Engineer: A tryptophan on a target helix, ringed by polar side chains, marks this site. The target is a polyketide cyclase/dehydrase/lipid transport protein from Bacteroidota: MKFTCAIDINAPINYVSELFKNPEYLKYHQDGFISKEHLSGTVGSKAAKSKLTYKRLELIETIITNNLPDEFMALYEHKHTTNTMKVNFEALSDTKTKYISEIEYTAFNGFLINVLVKLFPSMFKKQVYKWMQNFKTFCESKYSEQH

The starting binder is a 94-residue minibinder: DIERLYRFLKRAAWRAYDEFNSDSELSSLHNPNAFAIFVADRVSAALATPELRPALLSDDDANDPYADAADDGDIDEEKARLLRRLRRMLRRLQ

Co-folded model of the target and the binder:
């Protein structure tokens, strides 16, 4: 299953992109985030692997593409499911950025998960959109404080 | 029969969505995989719990808090096949 969410952020594209790519900011818009540990490859580059640790979750990120601000794509692996996330930023103006996220669930280790994702794609899309709104709020608050 | 199963799954899934987002510790799992696993675990528990079945299997749409939940369209042939397969698996567990 693949779906796309898009949201506008009232901040410049390079500002938004820098906030997105710096792991020191993850804790400010991802409430359960604990750490990102580099495992292998060149940091920030294609094939770099990192372990992301959240309060109740660990996953492995593998970078597929990093051409920010234009495009970032990574594979996220959990023991039962795998997804890709592709992010694109587009400048709508000098102070407004379009944030596009495409999620694809690429592997499921349970029939029930597969059924639920196929029956109720709007629920999963709504959850991703909510997380994108958290990032938008962080970007706009931080930009407005500094400008 | 598959329509009842569909309504049951929809109610259980959206109840799990609300639970996930009402608890700050749960909603902090910013990962599509973690969310999918959480929802599946809650729906699986609902399928296995006799005390919850009467409320989730109710035909009274006027009292369904999730009747207005986001519309994923009608049950097409692919969805119907998935529901029939899930129903067969649930019958084997009895």
């Amino acid at each position: 299953m693949k779906f796309t969410c898009a949201i506008d952020i009232n901040a410049p594209i390079n500002y938004v992109s820098e906030l997105f790519k710096n792991p020191e900011y993850l804790k400010y818009h991802q409430d359960g985030f604990i750490s990102k540990e580099h495992l292998s490859g060149t940091v920030g580059s294609k094939a770099a692997k990192s372990k992301l640790t959240y309060k109740r979750l660990e996953l492995i990120e593998t970078i597929i593409t990093n051409n920010l601000p234009d495009e970032f794509m990574a594979l996220y692996e959990h023991k039962h499911t795998t997804n890709t996330m592709k992010v694109n930023f587009e400048a709508l103006s000098d102070t407004k950025t379009k944030y596009i996220s495409e999620i694809e669930y690429t592997a499921f280790n349970g029939f029930l998960i597969n059924v639920l994702v196929k029956l109720f794609p709007s629920m999963f899309k709504k959850q991703v959109y909510k997380w994108m709104q958290n990032f938008k709020t962080f970007c706009e608050s931080k930009y407005s404080e500094q400008h | 029969d598959i329509e009842r199963l569909y309504r049951f799954l929809k109610r259980a899934a959206w109840r799990a969505y609300d639970e996930f987002n009402s608890d700050s510790e749960l909603s902090s799992l910013h990962n599509p995989n973690a969310f999918a696993i959480f929802v599946a675990d809650r729906v699986s528990a609902a399928l296995a719990t006799p005390e919850l079945r009467p409320a989730l299997l109710s035909d009274d749409d006027a009292n369904d808090p999730y009747a207005d939940a986001a519309d994923d369209g009608d049950i097409d042939e692919e969805k119907a096949r998935l529901l029939r397969r899930l129903r067969r698996m649930l019958r084997r567990l009895q």

Analyst: That is target Trp131, touched by binder Phe20, His30, Pro32 and Phe35. Nearby, binder helices 1 and 5 cover a greasy stretch from target Phe111 to Phe124. Every structure and binding effect here is predicted; none is measured.

Engineer: Can I order E25D+H30Q without worrying about losing binding?

Analyst: Yes, predicted binding holds steady. In helix 2, the shorter Asp25 moves its salt bridge from target Arg56 to Lys55. In the following loop, Gln30 keeps histidine's contacts with target Gln30 and Trp131 but loses Asn134. The starting design remains the running best.

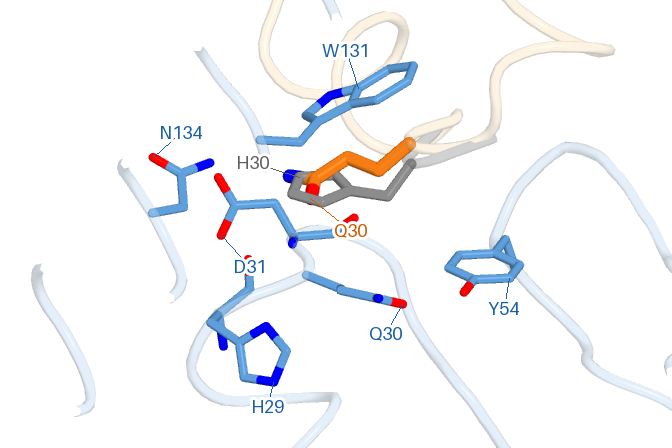
H30Q near target Gln30, Trp131 and Asn134, with the old side chain gray, the new one orange and target residues blue. Throughout, dashed lines are the polar contacts of just the one model drawn; only those that persist from model to model count as bonds in the text.

Engineer: What does E78T+K79Y do to affinity?

Analyst: Nothing meaningful in the prediction, so neither stays. In helix 5, Glu78 only grazes target Lys118, and threonine makes no lasting contact. Tyr79 rests on target Leu119 as lysine does, apparently offering no more than lysine's greasy stem.

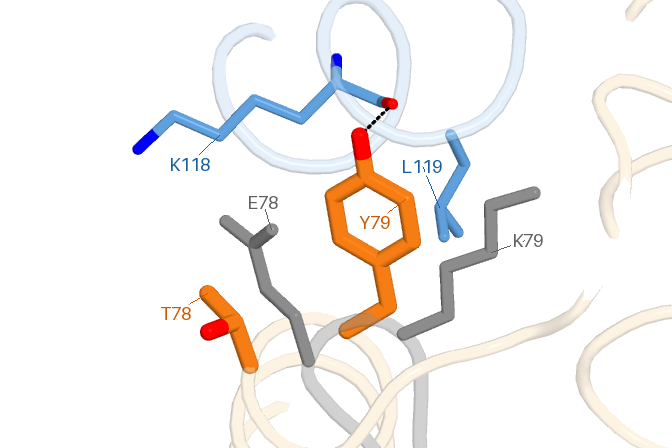
E78T and K79Y with target Lys118 and Leu119.

Engineer: True or false: relative to the running best, A40F would favor binding.

Analyst: False; modelled binding is unaffected, and alanine stays. Ala40 in helix 3 touches target Ile113, and phenylalanine also reaches Leu112. There seems to be room for a ring, but no reward.

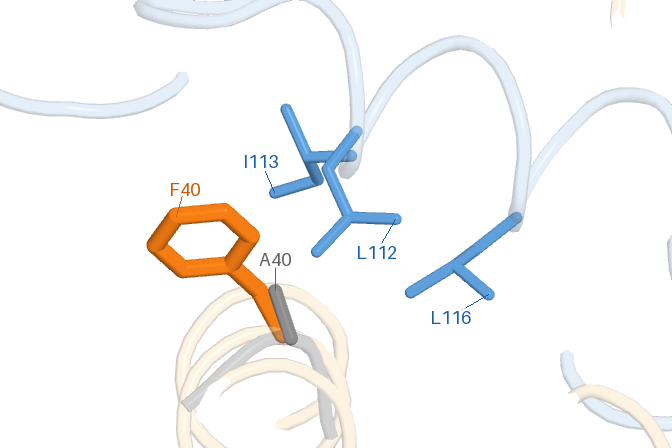
A40F beside target Leu112, Ile113 and Leu116.

Engineer: Tell me what H30Q+D72N does to affinity.

Analyst: It leaves predicted affinity about the same. Binder Gln30 again gives up target Asn134, this time hydrogen bonding to the backbone of target His29. Loop residue Asp72 touches target Phe120 and Pro121 and hydrogen bonds to Ser122; asparagine loses all of that. Those contacts may be dispensable, or offset. Neither mutation stays.

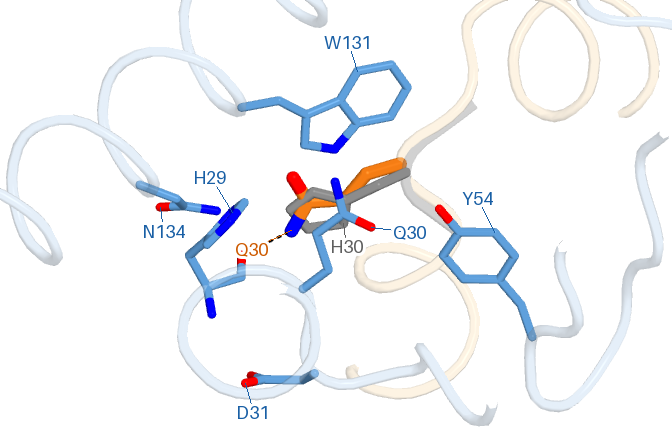
H30Q near target His29, Gln30 and Trp131.

Engineer: How is the thermodynamic favorability of binding affected by E25L?

Analyst: It is essentially unaffected in the prediction. Leucine cannot form Glu25's salt bridge to target Arg56 and merely brushes that residue and Lys55. Binder Glu78 meanwhile pairs with target Lys118. Glu25 stays, though its charge looks optional.

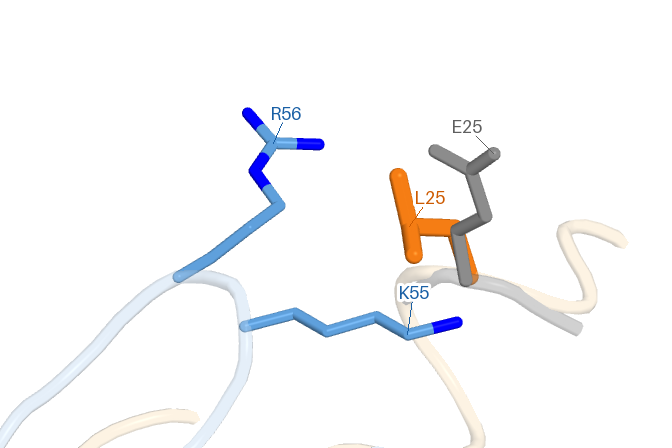
E25L beside target Lys55 and Arg56.

Engineer: Can I order L29D+L93A without losing binding?

Analyst: Yes, binding is predicted to improve, making this the running best. Loop residue Leu29 lies against target Arg56, whereas aspartate only skims target Asp31, Tyr54 and Trp131. Binder Glu25 also loses Arg56. Position 93, in helix 5, makes no lasting target contact either way. The contacts don't explain the gain, and neither mutation can take sole credit.

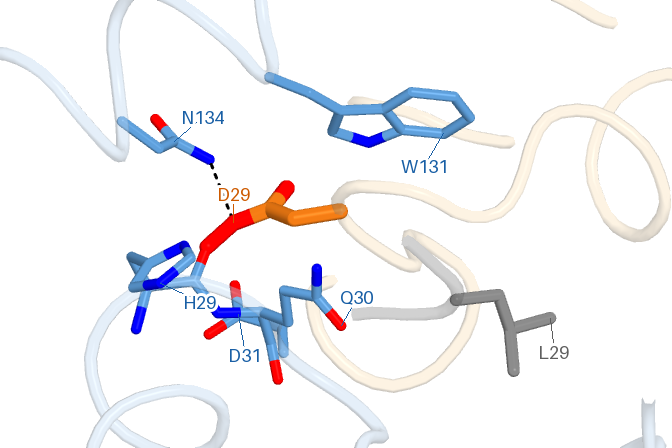
L29D near target Asp31 and Trp131, with the old binder laid onto the new pose.

Engineer: What does H30P do to affinity?

Analyst: It raises predicted affinity and joins the running best. Binder His30 by now touches only target Gln30, while proline also reaches Trp131. Elsewhere, binder Asp23 gains a salt bridge to target Arg56 and binder Ser24 a hydrogen bond to target Asp31, although binder Phe20 leaves Trp131. Proline restricts the backbone, so it plausibly steadies the loop while offering the tryptophan a nonpolar ring.

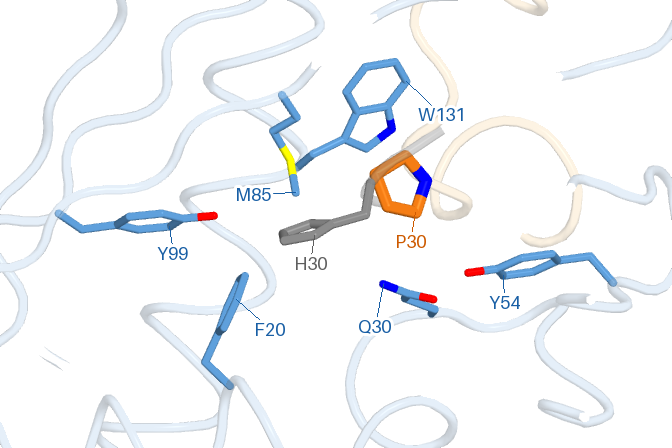
H30P near target Gln30, Tyr54 and Trp131.

Engineer: True or false: Y17F+S28G would favor binding.

Analyst: False; expected binding holds steady, and neither is kept. In helix 1, Phe17 retains tyrosine's contacts with target Met123, Lys126, Gln127 and Lys130, suggesting the hydroxyl adds little. In helix 2, glycine loses Ser28's hydrogen bond to the backbone of target Asp31, with no evident net cost.

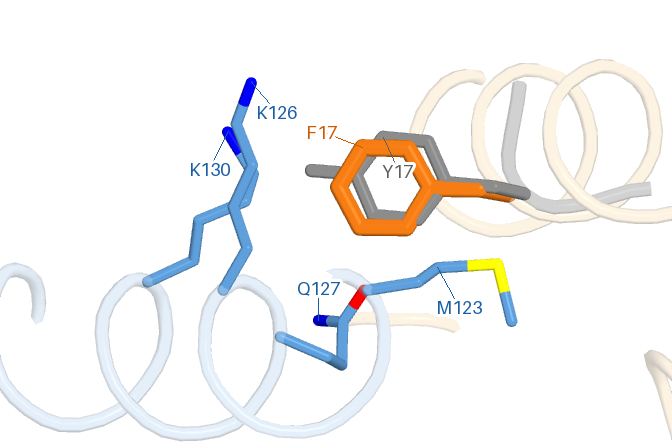
Y17F with target Met123, Lys126, Gln127 and Lys130.

Engineer: Tell me what S28D+F35Y+L82K does to affinity.

Analyst: It lowers predicted affinity, so all are dropped. Asp28 replaces serine's hydrogen bond with a negative charge close to target Asp31. In helix 3, Tyr35 keeps phenylalanine's contacts, adds target Trp131 and hydrogen bonds to the backbone of target Met123. In helix 5, Lys82 abandons leucine's packing against target Phe111, Val115 and Lys118 for Leu119. Repulsion and lost hydrophobic cover are both plausible causes.

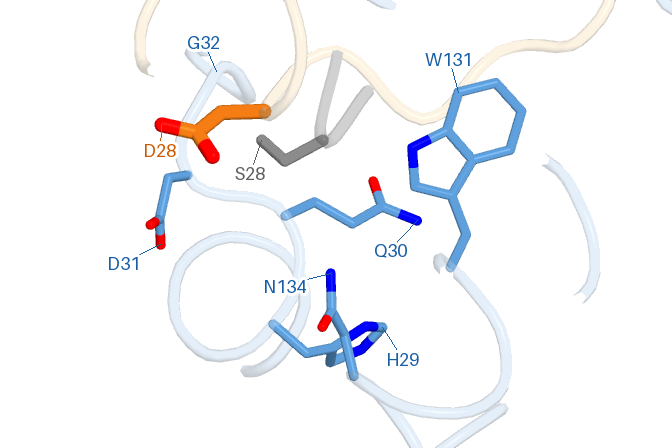
S28D near target Gln30, Asp31 and Gly32.

Engineer: How is the favorability of binding affected by N31S+K79Q+M89R?

Analyst: It goes up in the prediction, and all three enter the running best. Loop residue Ser31 touches target Leu57 and Leu59, as asparagine does. Gln79 keeps lysine's contact with target Leu119 and adds a hydrogen bond to the backbone of target Lys118. Arg89, in helix 5, lies on target Phe111 like methionine, where it could make a cation-pi interaction. The new hydrogen bond may help, but nothing isolates it.

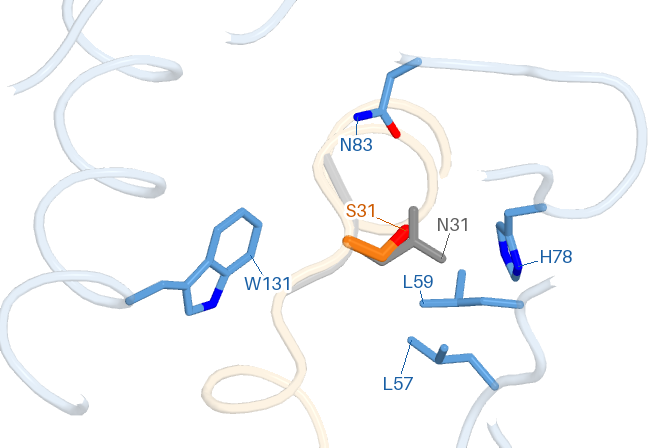
N31S near target Leu57, Leu59 and His78.

Engineer: Can I order A13I+P30E+A34E without losing binding?

Analyst: No, predicted binding drops sharply, so none stays. In helix 1, Ala13 sits against target Phe120 and Met123; isoleucine also reaches Leu116 and Phe124, perhaps crowding them. Glu30 hydrogen bonds to target Gln30 but gives up proline's rigidity and its contact with target Tyr54. In helix 3, Glu34 trades alanine's contact with target His78 for Leu57, a poor partner for a charge. Binder Asp23 and Ser24 lose their polar links too.

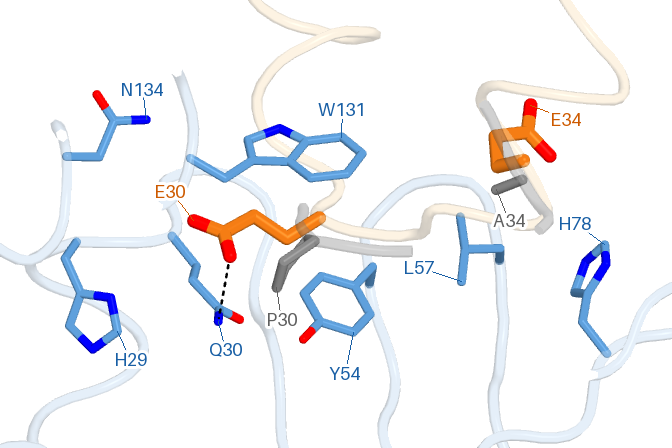
P30E and A34E near target Gln30, Tyr54, Leu57 and His78.

Engineer: What does W14Y+D23S do to affinity?

Analyst: It lowers predicted affinity greatly, and both are discarded. Trp14 in helix 1 spans target Met123 and Lys126, but the smaller tyrosine reaches only Met123. In the loop after that helix, serine cannot replace Asp23's salt bridge to target Arg56, and neighboring binder Ser24 and Glu25 lose hold of target Asp31. Either mutation could be responsible.

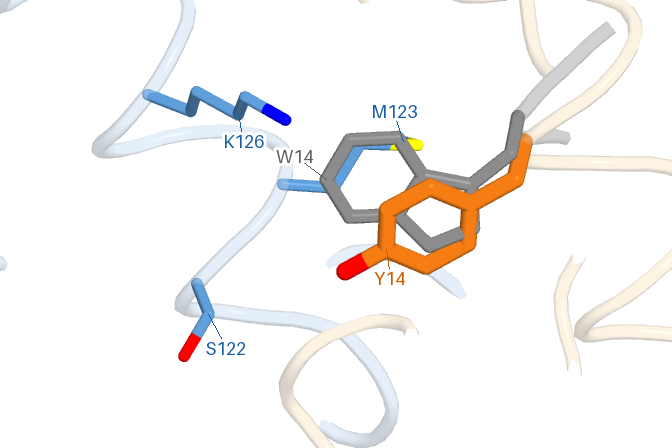
W14Y beside target Ser122, Met123 and Lys126.

Engineer: True or false: S24P+L57A would favor binding.

Analyst: False; computed binding is about the same, and neither is kept. In helix 2, proline loses Ser24's hydrogen bond to target Asp31 and only grazes it. Binder position 57, in helix 4, has no lasting target contact as leucine or alanine. Losing that hydrogen bond alone therefore seems unlikely to explain the earlier drops.

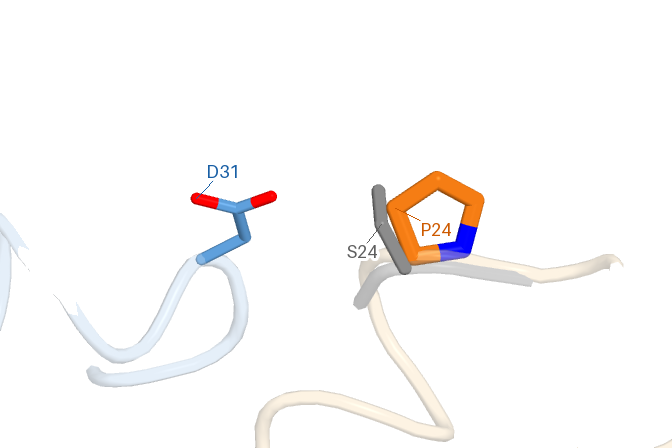
S24P beside target Asp31.

Engineer: Tell me what P30E+F35Y+L86A does to affinity.

Analyst: It lowers modelled affinity, so the running best stands. Glu30 hydrogen bonds to target Asn134 but loses Tyr54, and binder Asp23 again parts from target Arg56. Tyr35 adds its hydrogen bond to the backbone of target Met123 with packing unchanged. In helix 5, Leu86 covers target Phe111 and Leu112, while alanine reaches only Phe111. P30E and F35Y each recur in weaker predictions, but never alone.

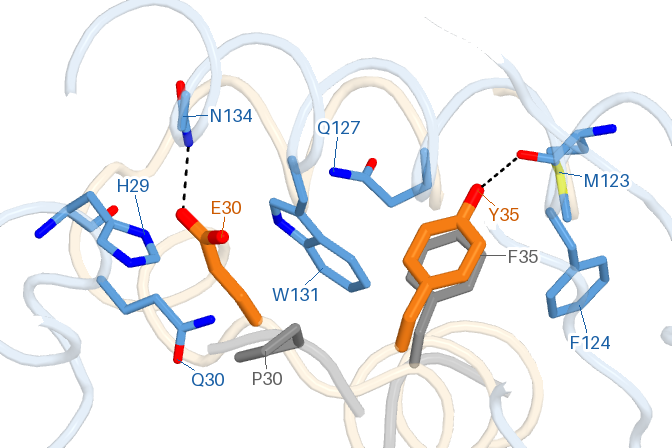
F35Y and P30E near target Gln30, Met123, Trp131 and Asn134.

Engineer: How is the favorability of binding affected by A13D+L83A?

Analyst: It falls steeply in the prediction, and both are dropped. No reliable bound arrangement emerges, so the new contacts are unknown. Aspartate would put a charge where Ala13 meets target Phe120 and Met123, and alanine would shrink Leu83, which rests on target Leu119 from helix 5. Both plausibly spoil the hydrophobic face.

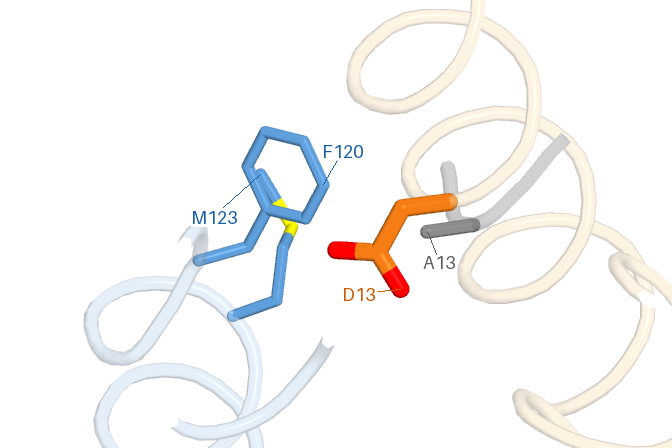
A13D with target Phe120 and Met123.

Engineer: Can I order D29L+S44A without losing binding?

Analyst: Yes, binding is expected to hold steady, though neither is adopted. Asp29 by now touches target Tyr54 and hydrogen bonds to the backbone of target Gly32. Leucine keeps Tyr54 and trades Gly32 for target Leu57 and a backbone hydrogen bond to Trp131. Position 44, in helix 3, only brushes target Leu112 either way. Aspartate thus looks inessential in this background.

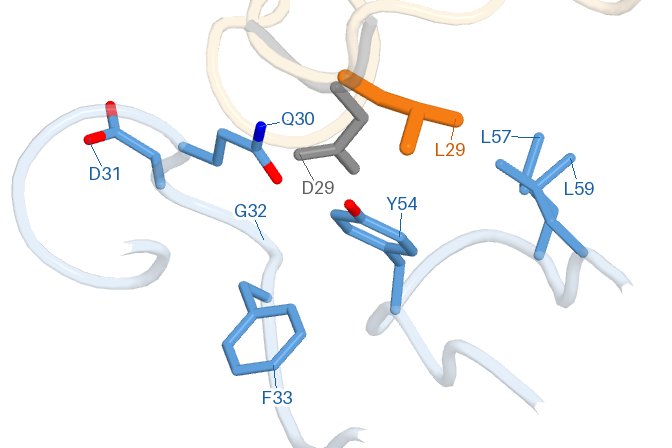
D29L near target Gly32, Tyr54 and Leu57.

Engineer: Which design comes out best overall?

Analyst: The one carrying L29D+H30P+N31S+K79Q+M89R+L93A, predicted to bind far better than the start, with a confidently modelled interface: DIERLYRFLKRAAWRAYDEFNSDSELSSDPSPNAFAIFVADRVSAALATPELRPALLSDDDANDPYADAADDGDIDEEQARLLRRLRRRLRRAQ

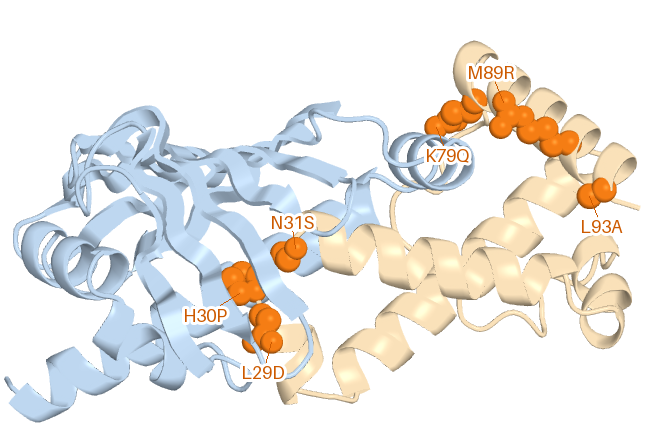
The whole final complex, with the target pale blue, the binder pale orange and side chains that differ from the start as orange spheres.

Engineer: So what does this target want from a binder?

Analyst: The predictions favor nonpolar cover from target Phe111 to Phe124: a small Ala13, a broad Trp14, an aromatic ring at 17, Phe35, and leucines at 82, 83 and 86. Around target Trp131 they favor proline at binder position 30, the only gain traced to a single mutation. Binder Pro32 and Asn33 also pack and hydrogen bond against the target's strands, though neither is varied.

At the edges, they favor an acidic Asp23 facing target Arg56, and Ser31, Gln79 and Arg89 as a set. Binder positions 24, 25, 29 and 40 look tolerant.

The changes to avoid, all inferred from combined mutations, are bulk or charge at binder position 13, acids at 28, 30 or 34, tyrosine at 14 or 35, removing Asp23, and shrinking or charging those helix 5 leucines.